Interviewer: The target is the DUF2357 domain-containing protein from Clostridium estertheticum.

Target sequence: MNLEINNKKSNSYTEFYSILNYIYENLMKAINIVLSKPHHELIKDSRVCKYQSLKNTSMDTIKWLEKRPHLLENIDGRNIPTQALQVTKKVTLDTKENRFLKFMLITIIHKIDSFIRTYTSTSWKKNEDIINKLNTMKKAINNKLKTSFLKDVGSDYRNTSMSLVFNDILEGEPPISISWSYIP

Starting minibinder: MSLSYREALRLFRRMFSDDVLGAIVGAAVLVKFLLAFDPGDDNPRRRRRRARRWRRILRAILRRR

Folding the sequences together gives this model.
């Protein structure tokens, strides 16, 4: 029990802690959902194969052969290609949305470090609960970055989109939107 | 920071989205919150004003949850 007088400075940090915890807990719930059901895209995967091995034909397959008439041979009275372009789709998790999420999580870690550095350099009495909470948050976010598919997602630290995200969210521009053009 | 009550409410509702967009918005809110509470700022009037603003946003959200 703290019998010392409630300090006005202590009261302001109590509200900070409450707000911080609410935002963080909801963020971590959202991250865990995304990690369990990641955003993904289909991308083309093309390779040259023997015609007999071709499993499907696309317009790309036809256009590829049109440029290569020397691959057509007359076999048993029919003109049959010897090779074909096999075009398939494959899934990637390295999407621009996932790249931006990774960038934002790294940014949070940097902002937590900056906050702690400034807080510990003041002459004010330190609230260890705040420091411990921030370090716990940083550790948890780092763990998500290192142990999930996000470790393999591209990262972009160049002057992308952060000011657009801040302007859309923090300047109050109606309607609020998230810019997806953060990737050059 | 000039975040209107309606805009803050829309933002916080987006944080409950199940998609990657919701997670991005939640991360942006956390970054902005950390920027809004500069621990090097010795002006208690500014700190109290910022805390009241965020408290109103939280109260509105909690009444829905």
């Amino acid at each position: 029990m703290n019998l010392e007088i409630n300090n006005k400075k202590s009261n302001s940090y109590t509200e900070f802690y409450s707000i911080l915890n609410y935002i963080y807990e909801n963020l971590m719930k959202a991250i865990n959902i995304v990690l369990s059901k990641p955003h993904h895209e289909l991308i083309k995967d093309s390779r040259v194969c023997k015609y007999q091995s071709l499993k499907n034909t696309s317009m790309d397959t036809i256009k590829w052969l049109e440029k290569r008439p020397h691959l057509l041979e007359n076999i048993d009275g029919r003109n049959i290609p010897t090779q074909a372009l096999q075009v398939t789709k494959k899934v990637t998790l390295d999407t621009k949305e996932n790249r931006f999420l990774k960038f934002m999580l790294i940014t949070i870690i940097h902002k937590i470090d900056s906050f702690i550095r400034t807080y510990t350099s003041t002459s004010w009495k330190k609230n260890e609960d705040i420091i411990n909470k921030l370090n716990t948050m940083k550790k948890a976010i780092n763990n998500k970055l290192k142990t999930s598919f996000l470790k393999d997602v591209g990262s972009d630290y160049r002057n992308t989109s952060m000011s657009l995200v801040f302007n859309d969210i923090l300047e109050g521009e109606p309607p609020i939107s998230i810019s997806w053009s953060y990737i050059p | 920071m000039s975040l209107s009550y309606r805009e803050a409410l829309r933002l916080f509702r987006r944080m409950f989205s199940d998609d990657v967009l919701g997670a991005i918005v939640g991360a942006a809110v956390l970054v902005k919150f950390l920027l809004a509470f500069d621990p090097g700022d010795d002006n208690p009037r500014r700190r109290r004003r910022r805390a009241r603003r965020w408290r109103r946003i939280l109260r509105a959200i909690l009444r829905r949850r």

Designer: Every structure and binding effect here is computed, and none is measured.

Interviewer: The first round makes L3->R/A36->D, in the binder's helices 1 and 2, where neither residue holds a steady target contact. What is the expected effect?

Designer: It is expected to enhance binding, so this becomes the template. Neither new side chain engages the target either. The pose shifts, bringing binder A51 against target E15, but the contacts don't explain the gain.

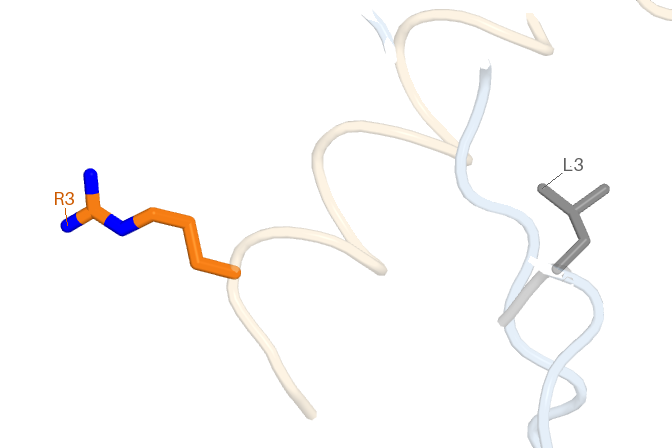
Close-up of L3->R, with the old side chain gray, the new one orange, and no target residue, otherwise blue, near enough to draw. Each close-up shows one of several predicted models, with close polar atoms joined by dashes; only those that persist from model to model count as bonds in the text.

Interviewer: Next is F16->Q/A51->D. Binder F16, in the first loop, lies against target N26, and A51, in helix 3, against target E15. Tighter, looser or the same?

Designer: Far looser, by prediction, with no reliable pose. Aspartate may be repelled by target E15, while glutamine gives up an aromatic surface. Either could be responsible.

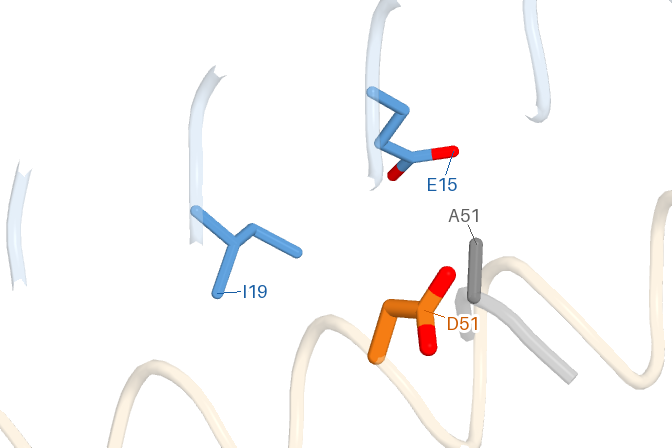
A51->D with target E15 and I19.

Interviewer: Can F33->L/A51->L be regarded as beneficial? Binder F33, in helix 2, nestles among target F16, I19, L20 and I23, and A51 meets target E15.

Designer: No, it is predicted to be detrimental. Both leucines keep those partners, but the pose shifts and binder V20 leaves target H39 and E97. Leucine may fill the hydrophobic patch less fully than phenylalanine.

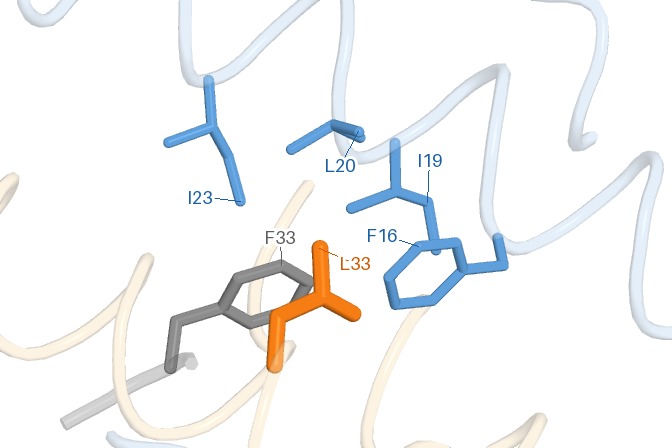
F33->L with target F16, I19, L20 and I23.

Interviewer: Would F16->Y/F33->V/I57->L give me a better binder? The first two sit as before, and binder I57, in helix 3, touches target I176.

Designer: No, a much worse one is predicted, without a dependable pose. Shrinking binder F33 again plausibly underfills its patch, though the edits can't be separated.

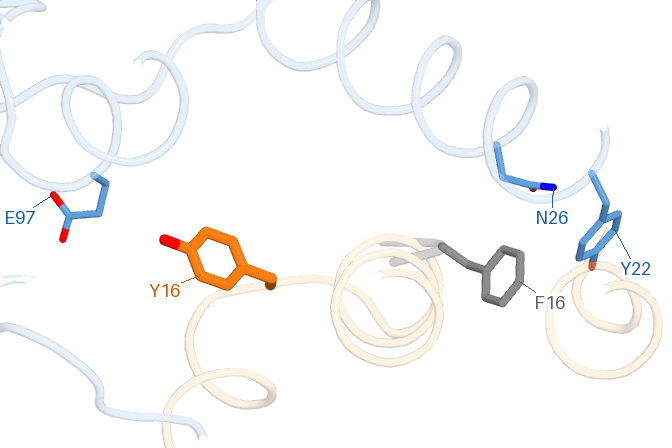
F16->Y, laid onto the template's pose, with target Y22, N26 and E97.

Interviewer: How does L30->F/F37->K rank? Binder L30, in helix 2, contacts target I23, I108 and M137, and F37, in the following loop, rests on target F16.

Designer: Far below the template in the prediction, and no convincing pose emerges. Phenylalanine may crowd the leucine's pocket, and lysine puts charge beside an aromatic ring.

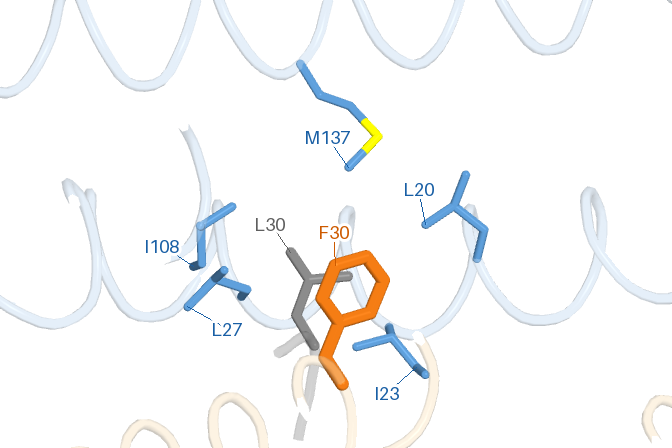
L30->F, laid onto the template's pose, with target I23, I108 and M137.

Interviewer: Should I prioritize L11->F/V29->D/G40->Y? Binder L11, in helix 1, has no steady contact. V29, in helix 2, meets target I23, and loop residue G40 grazes target T118 and T122.

Designer: No, predicted binding falls sharply. In a different pose, the tyrosine hydrogen-bonds to the backbone of target F115 and Y119, the phenylalanine skims target E97, and the aspartate holds nothing. Losing a hydrophobic contact or the glycine's flexibility may outweigh the new bonds.

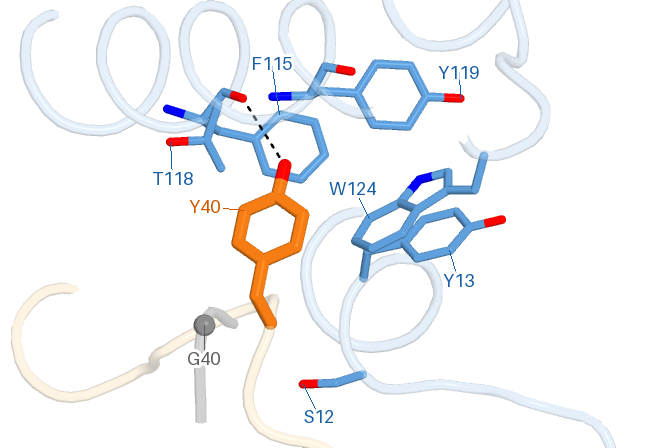
G40->Y, with the old binder laid onto the new pose, near target F115, T118, Y119 and W124.

Interviewer: What should I expect from L9->I/A23->R? Binder L9, in helix 1, lacks a steady partner, while A23, in helix 2, sits against target A30 and L101.

Designer: It is expected to diminish binding greatly. The isoleucine stays unengaged. The arginine hydrogen-bonds to target N26 but brings its positive charge near target K29, and the pose shifts. That site probably suits something small and neutral.

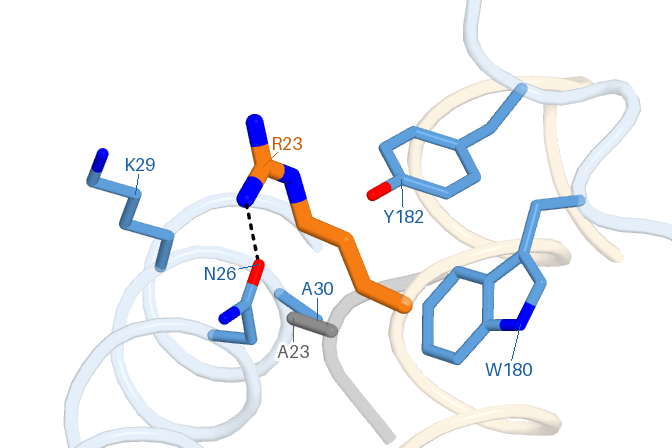
A23->R, with the old binder laid onto the new pose, near target N26, K29, A30 and Y182.

Interviewer: Your verdict on E7->R/M15->R/I24->L? In binder helix 1, E7 has no steady contact and M15 brushes target N26. In helix 2, I24 lies on target F100 and L101.

Designer: Tighter, as modelled, making this the new template. The pose shifts, placing binder L24 on target M104, F166 and I169, and binder R15 on target M162, while R7 stays free. Binder F12 also gains target F100 and M162. Better coverage of this hydrophobic face may explain it, though no single edit can take the credit.

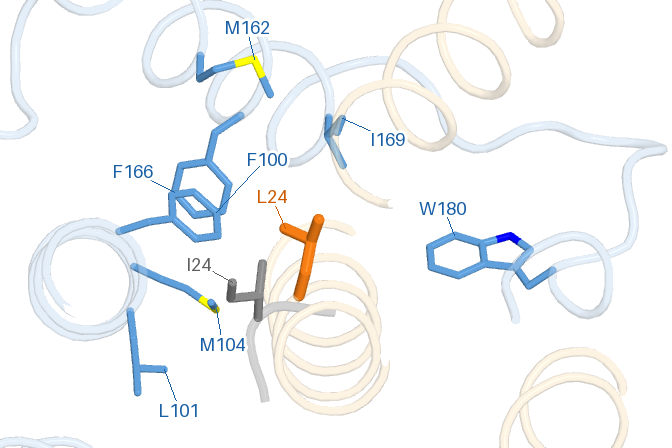
I24->L with target F100, L101, M104, F166 and I169.

Interviewer: Is V25->A/G40->Y beneficial? Binder V25, in helix 2, touches target W180, and G40 now has no steady partner.

Designer: No, it is predicted to be strongly detrimental. The tyrosine reaches target Y13 and T118, but the alanine loses its contact, and the shifted pose breaks a hydrogen bond from binder S17 to target E97. Both rounds with this tyrosine fare badly, so the loop may prefer glycine.

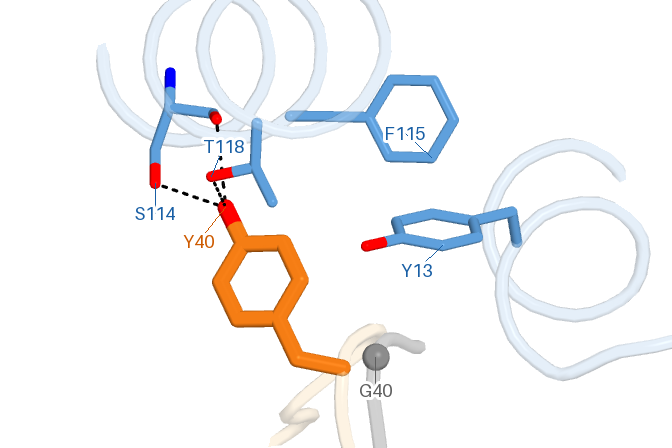
G40->Y, with the old binder laid onto the new pose, near target Y13, F115 and T118.

Interviewer: Would ordering L24->P/F37->G get me a better binder? Binder L24 covers target M104, F166 and I169, and F37 still rests on target F16.

Designer: No, a far worse one by prediction, with no trustworthy pose. Proline likely disrupts helix 2, and glycine removes the ring that meets target F16.

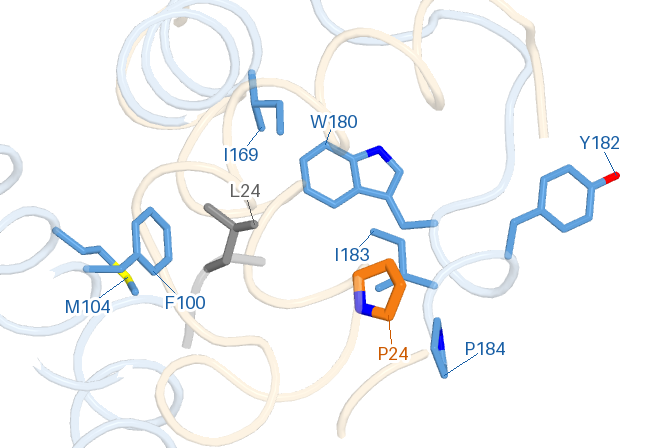
L24->P, laid onto the template's pose, with target F100, M104 and I169.

Interviewer: Where does R6->I/F12->K/F37->G rank? In binder helix 1, R6 has no steady contact, while F12 lies among target F100, M162, V165, F166 and I169. F37 sits as before.

Designer: Below the template, as computed. The lysine keeps only target V165 and I169, the glycine barely reaches target F16 and F115, and the isoleucine stays free. Losing two aromatic rings probably costs packing. A pose survives F37->G here, which points toward the proline in the previous round's collapse.

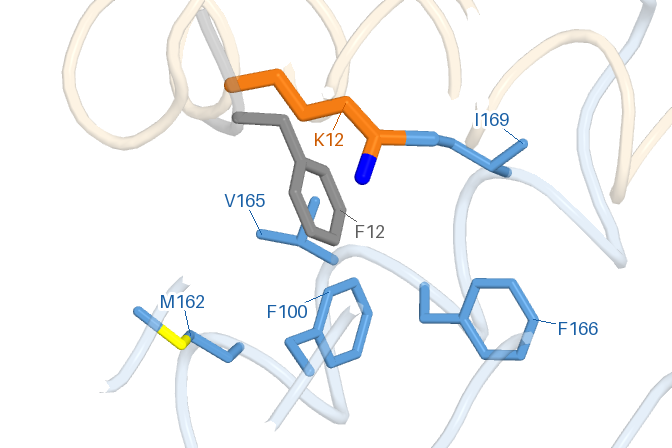
F12->K with target F100, M162, V165, F166 and I169.

Interviewer: Does Y5->I/F16->N/S17->A deserve priority? Binder Y5, in helix 1, contacts target I169 and W180. In the loop, F16 lies on target E97 and F100, and S17 hydrogen-bonds to target E97 through backbone and side chain.

Designer: No, predicted binding drops steeply. The pose changes, and none of the new residues holds a steady contact. Removing two rings and the serine hydroxyl probably loosens this end of the binder.

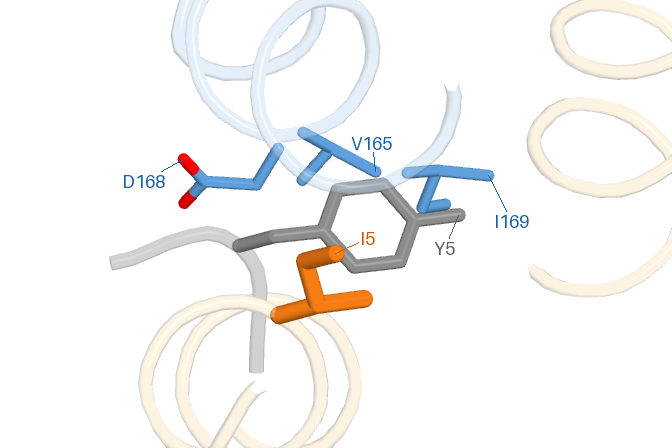
Y5->I, with the old binder laid onto the new pose, near target V165, D168 and I169.

Interviewer: What is expected of V20->E/A28->V, both in binder helix 2? V20 meets target V34, E97 and F100, and A28 meets target W180.

Designer: Essentially no effect on predicted binding, so the template stays. The glutamate keeps target V34 and hydrogen-bonds to target H39, and the valine touches target I169. Binder F12 loses target F166 and I169, so gains and losses may cancel.

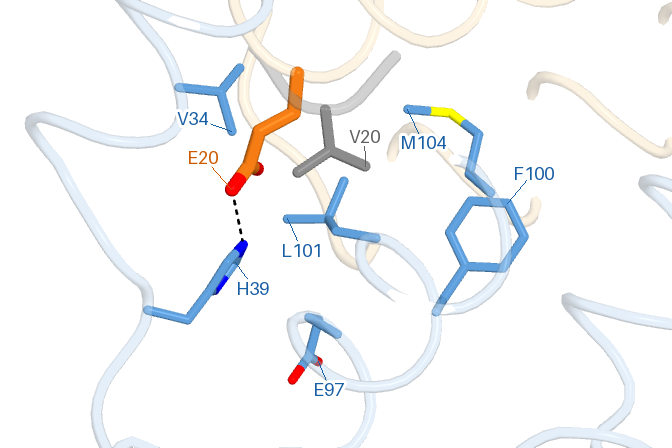
V20->E with target V34, H39, E97 and F100.

Interviewer: Tighter, looser or the same for V29->L/L62->Y? Binder V29 contacts target I23 and W180, and L62, in helix 3, contacts target Y22 and N26.

Designer: Tighter in the prediction, and it becomes the template. The tyrosine keeps both partners, while the leucine only grazes target I23. Binder L34 gains target I112, and binder W54 gains target I23. A broader ring against target Y22 may help, but the edits aren't tested separately.

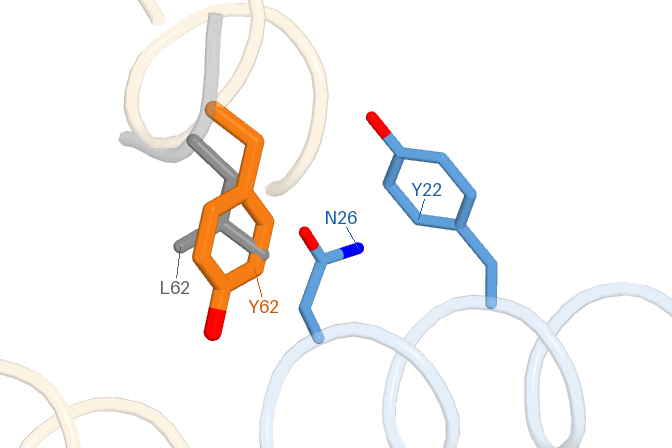
L62->Y with target Y22 and N26.

Interviewer: Can L34->R/L35->M be called beneficial? In binder helix 2, L34 sits against target I112 and F115, and L35 hardly touches target E171.

Designer: No, it is predicted to be highly detrimental, leaving no credible pose. Arginine would put charge into a hydrophobic site near target K111, which seems the likelier cause.

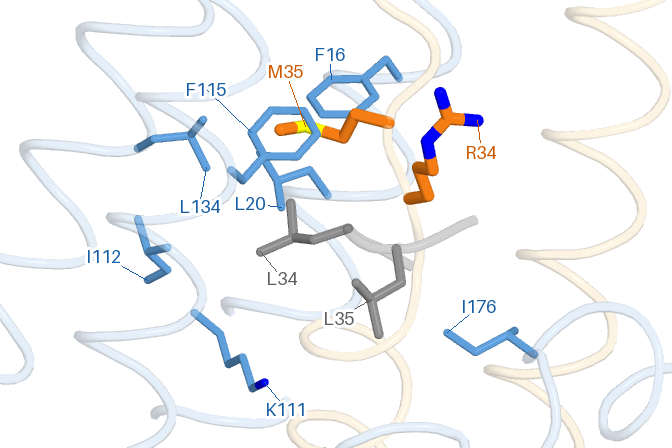
L34->R/L35->M, laid onto the template's pose, with target K111, I112 and F115.

Interviewer: Which design comes out best overall?

Designer: The one carrying L3->R/E7->R/M15->R/I24->L/V29->L/A36->D/L62->Y. It is predicted to bind far better than the start, with a confidently modelled interface.

Final sequence: MSRSYRRALRLFRRRFSDDVLGALVGAALLVKFLLDFDPGDDNPRRRRRRARRWRRILRAIYRRR

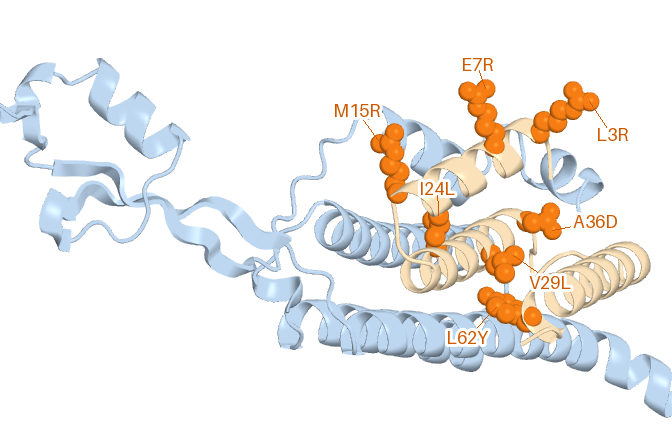
The whole final complex, with the target pale blue, the binder pale orange, and side chains that differ from the start as orange spheres.

Interviewer: What does this target want from a binder?

Designer: The predictions favor broad hydrophobic packing, though each position is judged from combined edits. Binder helix 2 carries the core, with a small A23 against target A30, leucines at 24, 30 and 34 against target M104, M137 and I112 respectively, and F33 over target F16, I19, L20 and I23. Aromatic rings flank it, with binder Y5 and F12 on the face around target I169, binder F16 on target F100, binder F37 on target F16, and binder Y62 on target Y22. Binder S17 adds hydrogen bonds to target E97.

The predictions disfavor charge at binder positions 12, 23 and 34, aspartate facing target E15, smaller side chains in place of those rings, proline in helix 2, and tyrosine at binder position 40.